Substitutions in a minibinder against a DUF3313 domain-containing protein

The target was a DUF3313 domain-containing protein from Gammaproteobacteria.

Target sequence: MKKILLAMSVMAIASCSSAPPTIQEGPNAEITYDGLHAIDNSIFKLAWADPDIDFSKYDQIMAGGAFLEFRAVRKISSTQAMSTSGEFYIDEESRERLREEVSTIFREEMAKSTRFTMVEEPGPNVLIISGGLHDIVSNVPPEPVGRSNIYISSVGEITLLLEAADSMSGEVIFRAAERRIAERGSGQAMLSNTVSNWGEIRRLLQRWATTLREGLDSIPEA

Starting binder sequence: MDEERLREFFRRLGEEVDEFYVRMLLDAIYQAIRGRADDISLEIVARNPPERVERIVRAAAEAFDDEEVLRLLREALEEARRRRRR

The predicted pose of the binder on its target:
């Protein structure tokens, strides 16, 4: 038996919220330009879904588009490391490492799904999942000039953007967005170093990957 | 949304694009002009060059035939143009 409420809860059940996710309905529903309805109490900060789609028919995932977009920050040499904005240029090595970390973390987490199988071709039961990181900001200054230790409470900020589409029609049926700060647990300033800074980035990415996988695993089977 | 309309939108846009990102940006613009944008949507719009926003809005206005969407997108274009002249 397929109920609107059951279909509405499929993409967002794995929430820490005390109230279940629900797709907004009625004349006051917040609707995207392409007709997706906002989800209250979603597992991502913002999420939207097609209220008429039966998500239970899907059991396979195909990778879609992916992107990383970095906030434009003027490149500062080590002699100019005195930025007042707290935003710092991200060099090419770090950008490439971030691409590898994102790809690895999400791929490995999706492989743990009990509900979905990764495939490389479209099909009637295949979702295309696209993901991107937007407005990527570093709070990590370049190597210090005149000081050996730098303390920071935040490593950076990143916006996650997600989209799911039916692989046969190409129609988008789910969209999500969430911005988070990669910071120490209490927000306390801590010694900046390469190992701990990347640890915070990986923890953030892992949290998002796990949220996505658990959300997918929570979709009832047909 | 008609798949033919979406294909026409991307054809008119004419740049090398990540279609997923452009759809995200288009919705962020839409929510912003409706006065319902949250901080994430506002940041998405604000972090794009005004000329990119203008191109996307123009392509959408030419490709889509939903009057409400078109009206809101035209309003966003006028607001973006005002911001650039300041």

All structures and changes in binding described here were computational predictions, and none was checked by experiment.

The first trial put valine in place of Arg23 and tryptophan in place of Arg34, both in the binder's second helix. The pair was predicted to diminish binding sharply relative to the starting design, which served as the reference. Arg23 had formed a salt bridge with target Glu163, and Arg34 had hydrogen-bonded to the backbone of target Ile31. Neither new side chain could supply a positive charge, but the variant could not be placed reliably on the target, and the two effects were not separable.

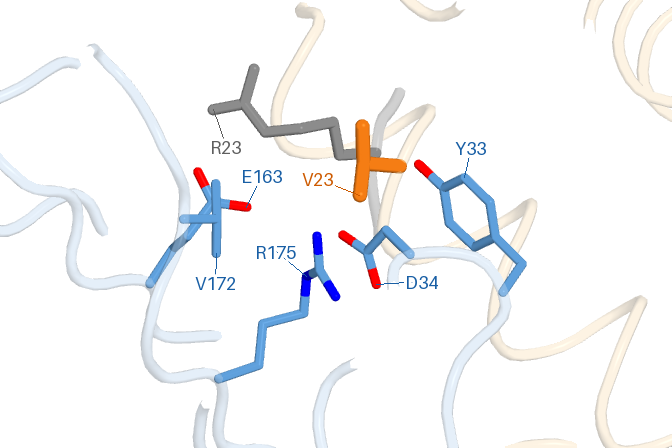
Valine in place of Arg23 near target Tyr33, Glu163, Val172 and Arg175, with the old side chain gray, the new one orange and target residues blue. Only one of the repeated predictions is pictured each time, with dashes for its possible hydrogen bonds; the text follows the consensus of the predictions, so the two can differ.

Threonine in place of Tyr21, also in the second helix, was expected to hurt. The tyrosine had lain against Phe67, His134 and Leu161 on the target's strands and hydrogen-bonded to His134. No dependable complex emerged, but threonine was probably too short and polar to cover this largely hydrophobic patch.

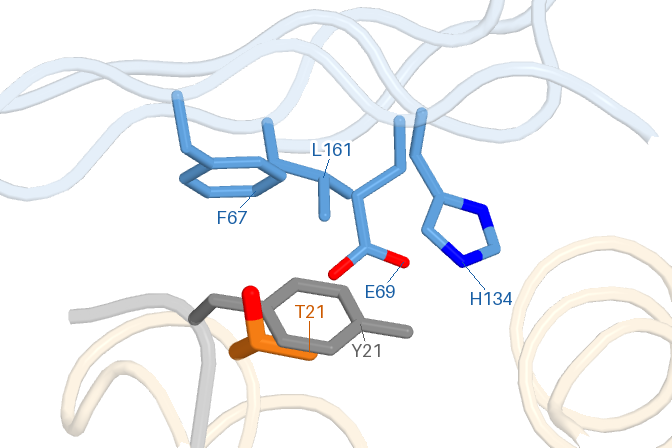
Threonine in place of Tyr21, with target Phe67, Glu69, His134 and Leu161.

Leucine in place of Tyr21 was predicted to be about neutral, and the reference was kept. Leucine retained contact with target Phe67 and His134 and touched Glu69, while giving up Leu161 and the hydrogen bond. Binder Asn48 now hydrogen-bonded to His134 instead. A sizeable hydrophobic side chain apparently sufficed here, at least with another residue partnering the histidine.

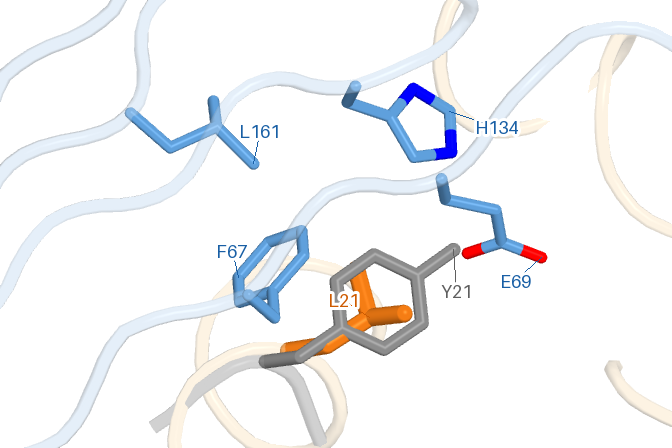
Leucine in place of Tyr21, with target Phe67, Glu69, His134 and Leu161.

The next trial combined tyrosine in place of Leu26, in the second helix, with arginine in place of Asn48, in the loop after the third. This variant ranked lower than the reference. Leu26 had rested on target Tyr33, whereas Asn48 had only grazed Glu69 and His134. Either larger side chain might have crowded the interface, but the variant's position was too uncertain to tell.

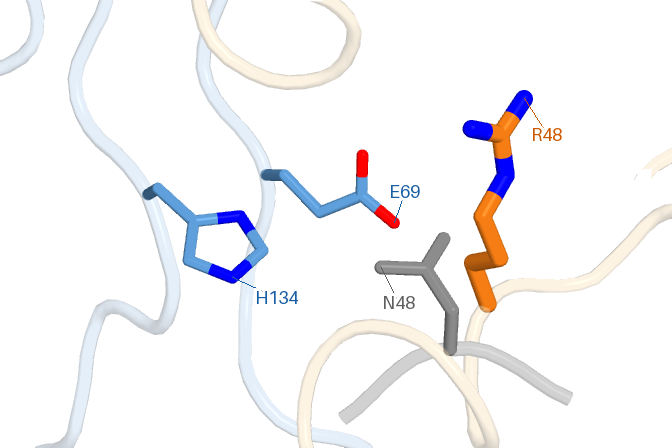
Arginine in place of Asn48 near target Glu69 and His134, with the variant laid onto the earlier design's pose.

With asparagine in place of Asp27 in the second helix and tyrosine in place of Ile40 in the third, the design was less likely to bind, by the model. Asp27 had touched target Thr32 and Tyr33 and hydrogen-bonded to the Tyr33 backbone, though it sat near the similarly charged Asp34. Ile40 had nestled among target Leu46, Ala177, Glu178 and Arg179, where an aromatic ring may have been too bulky. The variant had no trustworthy pose, and neither substitution could be singled out.

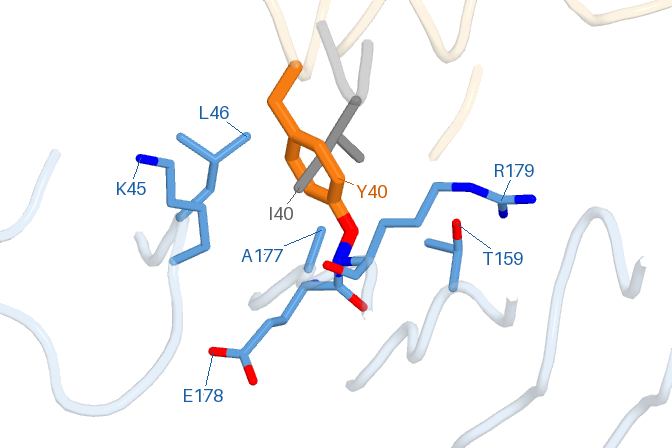
Tyrosine in place of Ile40, with target Lys45, Leu46, Thr159, Ala177, Glu178 and Arg179.

Isoleucine in place of Arg47, in the third helix, was predicted to be deleterious. The arginine had lain against target Arg71 and formed a salt bridge with Asp135. The binding geometry became uncertain, so the cause could only be inferred: a short hydrocarbon side chain probably suited these charged loop residues poorly, even though it removed the repulsion from Arg71.

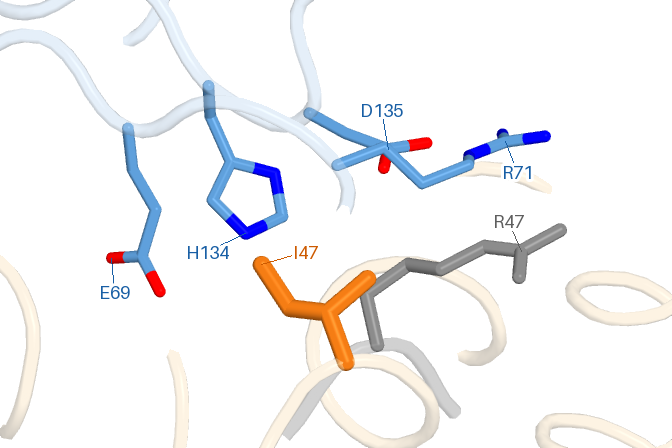
Isoleucine in place of Arg47, with target Glu69, Arg71, His134 and Asp135.

Phenylalanine in place of Tyr21, together with arginine in place of Ile44 in the third helix, was expected to hurt. Both original residues had touched target His134 and Leu161, and the variant found no well-defined position. Since leucine had been tolerated at 21 without a hydroxyl, a charge pushed against Leu161 seemed the likelier problem, although neither substitution was tested alone.

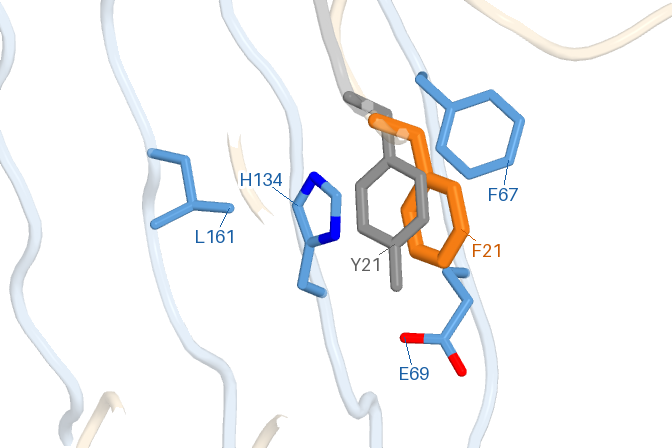
Phenylalanine in place of Tyr21, with target Phe67, Glu69, His134 and Leu161.

Glutamate in place of Arg23 was predicted to diminish binding. The arginine had lain along target Glu163 and Val172, pairing with the former despite the nearby positive charge of Arg175. No reliable pose was obtained, but reversing the charge presumably turned the attraction to Glu163 into repulsion.

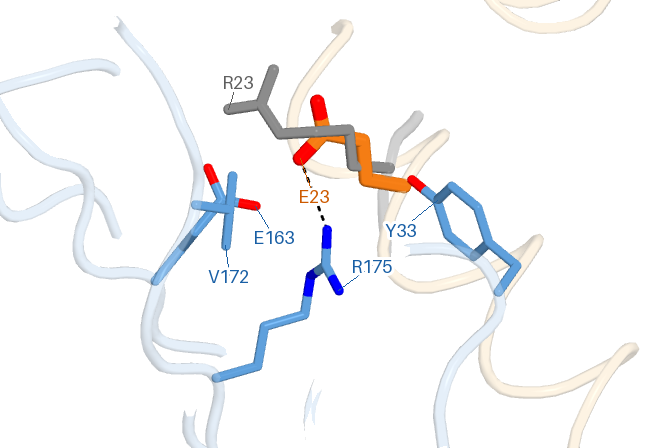
Glutamate in place of Arg23, with target Tyr33, Glu163, Val172 and Arg175.

A variant with valine in place of Ile44 and phenylalanine in place of Arg52, in the fourth helix, ranked lower. Valine offered less surface to target His134 and Leu161, and phenylalanine could not reproduce the salt bridge from Arg52 to target Glu69. Either loss was a plausible cause, and the complex was too poorly defined to distinguish them.

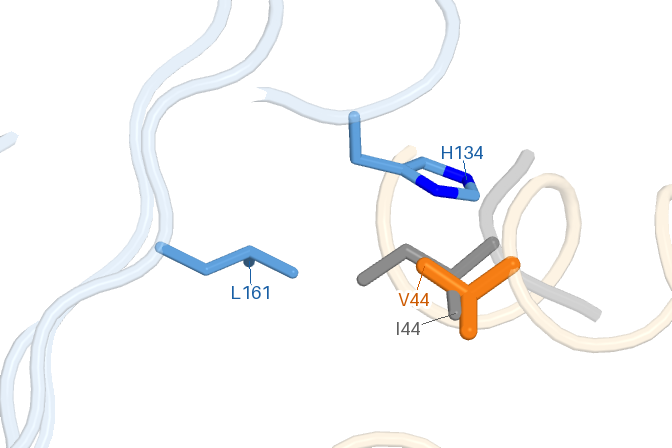
Valine in place of Ile44, with target His134 and Leu161.

Tryptophan in place of Gln31 in the second helix, with aspartate in place of Ser41 in the third, was predicted to boost binding greatly. Both were carried into a new reference. Gln31 had hydrogen-bonded to the backbone of target Ile31, whereas the broad tryptophan ring spread over the Glu30, Ile31 and Thr32 loop and reached Trp48 on a strand. Binder Asp27 also traded its Thr32 contact and its hydrogen bond to Tyr33 for a salt bridge with target Arg175. Position 41 made no lasting contact before or after, so the added packing was the more obvious explanation, though it was not isolated.

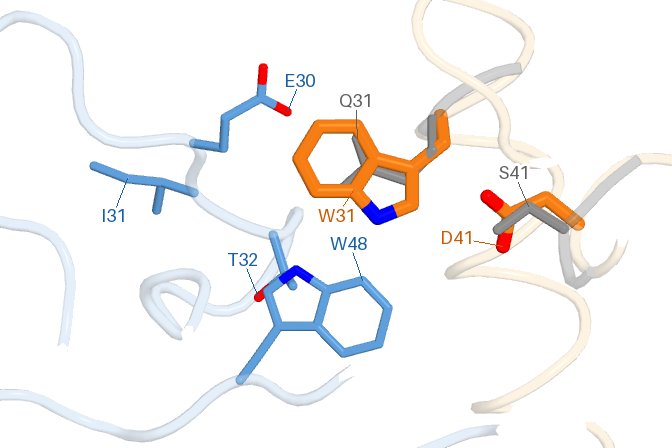
Tryptophan in place of Gln31 and aspartate in place of Ser41, with target Glu30, Ile31, Thr32 and Trp48.

Tyrosine in place of Leu26, this time alone, left the design much less likely to bind than the new reference, by the model. Leucine had sat against target Tyr33, and the variant could not be positioned with confidence. The larger, stiffer ring probably fitted badly there, and it may also have contributed to the earlier decline alongside Arg48.

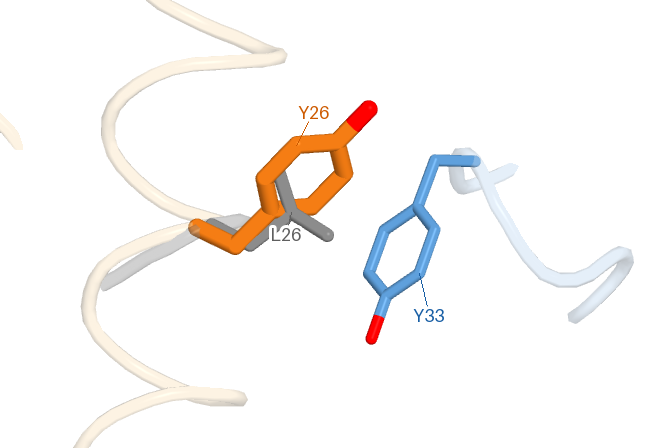
Tyrosine in place of Leu26 beside target Tyr33, with the variant laid onto the earlier design's pose.

The following trial placed alanine in place of Gly14 in the first helix and serine in place of Asn48. It was expected to help substantially, and the variant became the reference. Neither original residue had held a persistent contact in the preceding reference. Ala14 now touched target Tyr33, as did binder Arg7 and Phe10, and Arg11 hydrogen-bonded to its backbone. Ser48 only brushed target His134, and binder Tyr30 lost a hydrogen bond to the Ile31 backbone. Alanine adds a methyl group and favors helices more than glycine does, so it may have settled the first helix against Tyr33, but a contribution from serine could not be excluded.

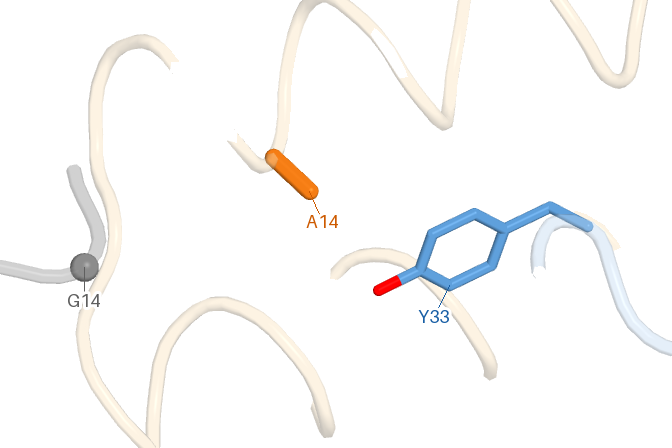
Alanine in place of Gly14 beside target Tyr33, with the old binder laid onto the new pose.

Asparagine in place of Asp27, now on its own, was predicted to be beneficial and was kept in the reference. The aspartate had touched target Tyr33 and formed a salt bridge with Arg175, while asparagine lay against Arg175 and hydrogen-bonded to it. Binder Arg11 lost its hydrogen bond and Met24 some of its packing, so the contacts did not explain the gain. A neutral amide may simply have been cheaper to bury. The result cast suspicion on Tyr40 in the earlier pairing, although the background had since changed.

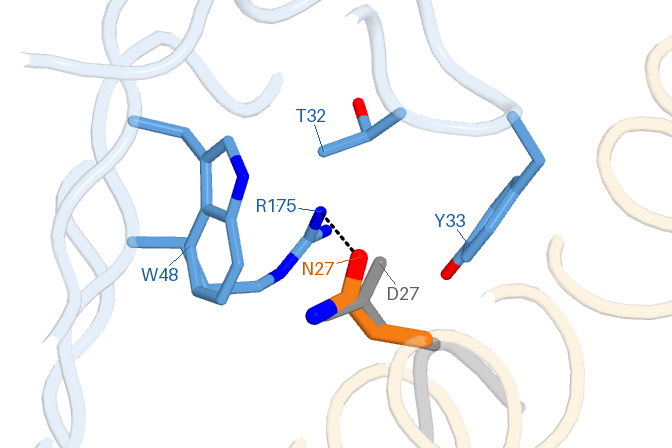
Asparagine in place of Asp27, with target Thr32, Tyr33, Trp48 and Arg175.

Lysine in place of Leu26 ranked lower. It still touched target Tyr33, but hydrogen bonds from binder Tyr21 to His134, Arg23 to Tyr33 and Asn27 to Arg175 disappeared. Taken with the tyrosine result, this suggested that the site preferred a compact hydrophobic side chain to a bulkier or charged one.

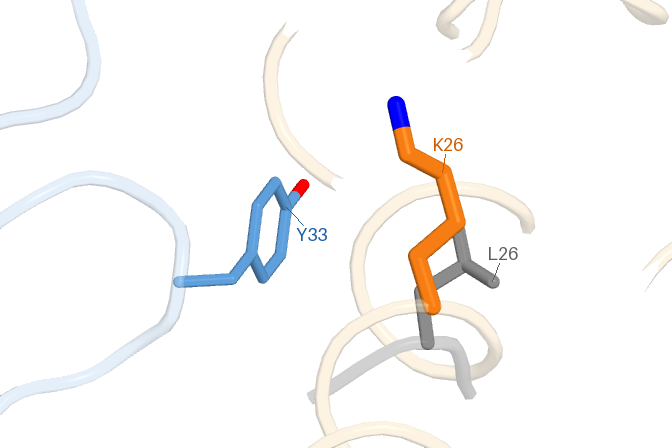
Lysine in place of Leu26, with target Tyr33.

Glycine in place of Asp18, in the loop before the second helix, together with glutamate in place of Tyr21, was predicted to be strongly deleterious. Position 18 stayed clear of the target. Glu21 kept contact with target Phe67 but lost His134 and brought a negative charge close to Glu69, and binder Glu43 lost a salt bridge with target Arg179. Repulsion and poorer hydrophobic cover were likely causes, though glycine could also have loosened the loop.

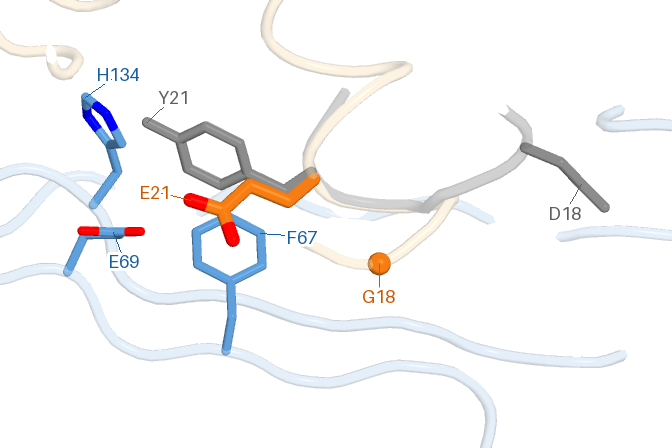
Glutamate in place of Tyr21 and glycine in place of Asp18, with target Phe67, Glu69 and His134.

Alanine in place of Arg23 and methionine in place of Tyr30, both in the second helix, were expected to hurt considerably. Arg23 had paired with target Glu163 and hydrogen-bonded to Tyr33 through the backbone, while Tyr30 had covered Thr32 and Tyr33. The variant had no convincing placement. Losing either the charge or the ring could have mattered, although every variant lacking Arg23 had ranked lower.

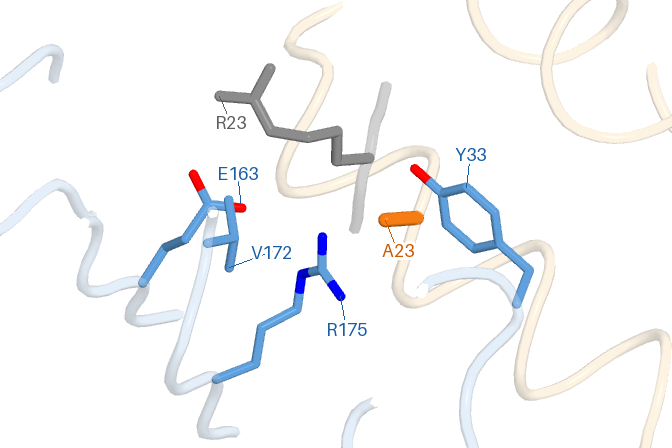
Alanine in place of Arg23, with target Tyr33, Glu163, Val172 and Arg175.

The best design overall was the reference carrying Ala14, Asn27, Trp31, Asp41 and Ser48. It ranked far higher than the start, and its interface was predicted with confidence.

Final binder sequence: MDEERLREFFRRLAEEVDEFYVRMLLNAIYWAIRGRADDIDLEIVARSPPERVERIVRAAAEAFDDEEVLRLLREALEEARRRRRR

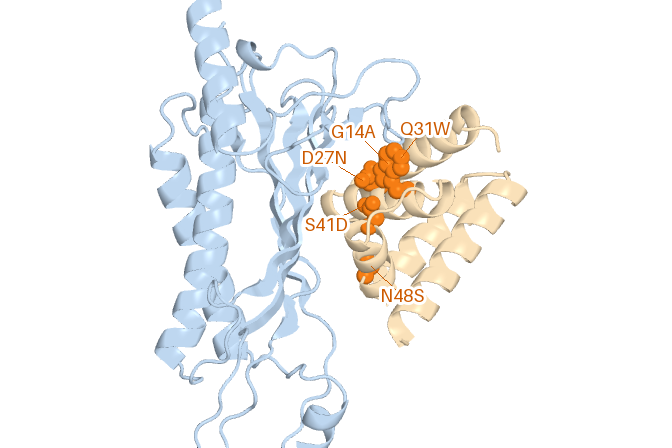
The final complex, with the target pale blue, the binder pale orange and the side chains that differ from the start as orange spheres.

The predictions favored a binder that gripped both the target's Glu30 to Tyr33 loop and the face of its strands. At the loop, they favored a large aromatic at binder position 31, reaching target Trp48, and a cluster around target Tyr33 made of Arg7, Phe10, Ala14, Leu26 and Tyr30. On the strands, binder Phe20, Tyr21, Met24, Ile40 and Ile44 covered a surface that included target Leu46, Phe67 and Leu161. Position 21 accepted tyrosine or leucine, while Phe20 and Met24 were never varied.

Among the polar positions, the predictions favored arginine at 23 facing target Glu163, arginine at 47 near Asp135, and neutral asparagine at 27 beside Arg175. Salt bridges from binder Arg36, Glu43 and Arg52 to target Glu30, Arg179 and Glu69 completed the modelled interface. The changes to avoid were tyrosine or lysine at 26, threonine at 21, an acid at 23 and isoleucine at 47. On weaker evidence from paired substitutions, the predictions also disfavored an acid at 21, an aromatic at 40 or 52, and a charged or smaller side chain at 44.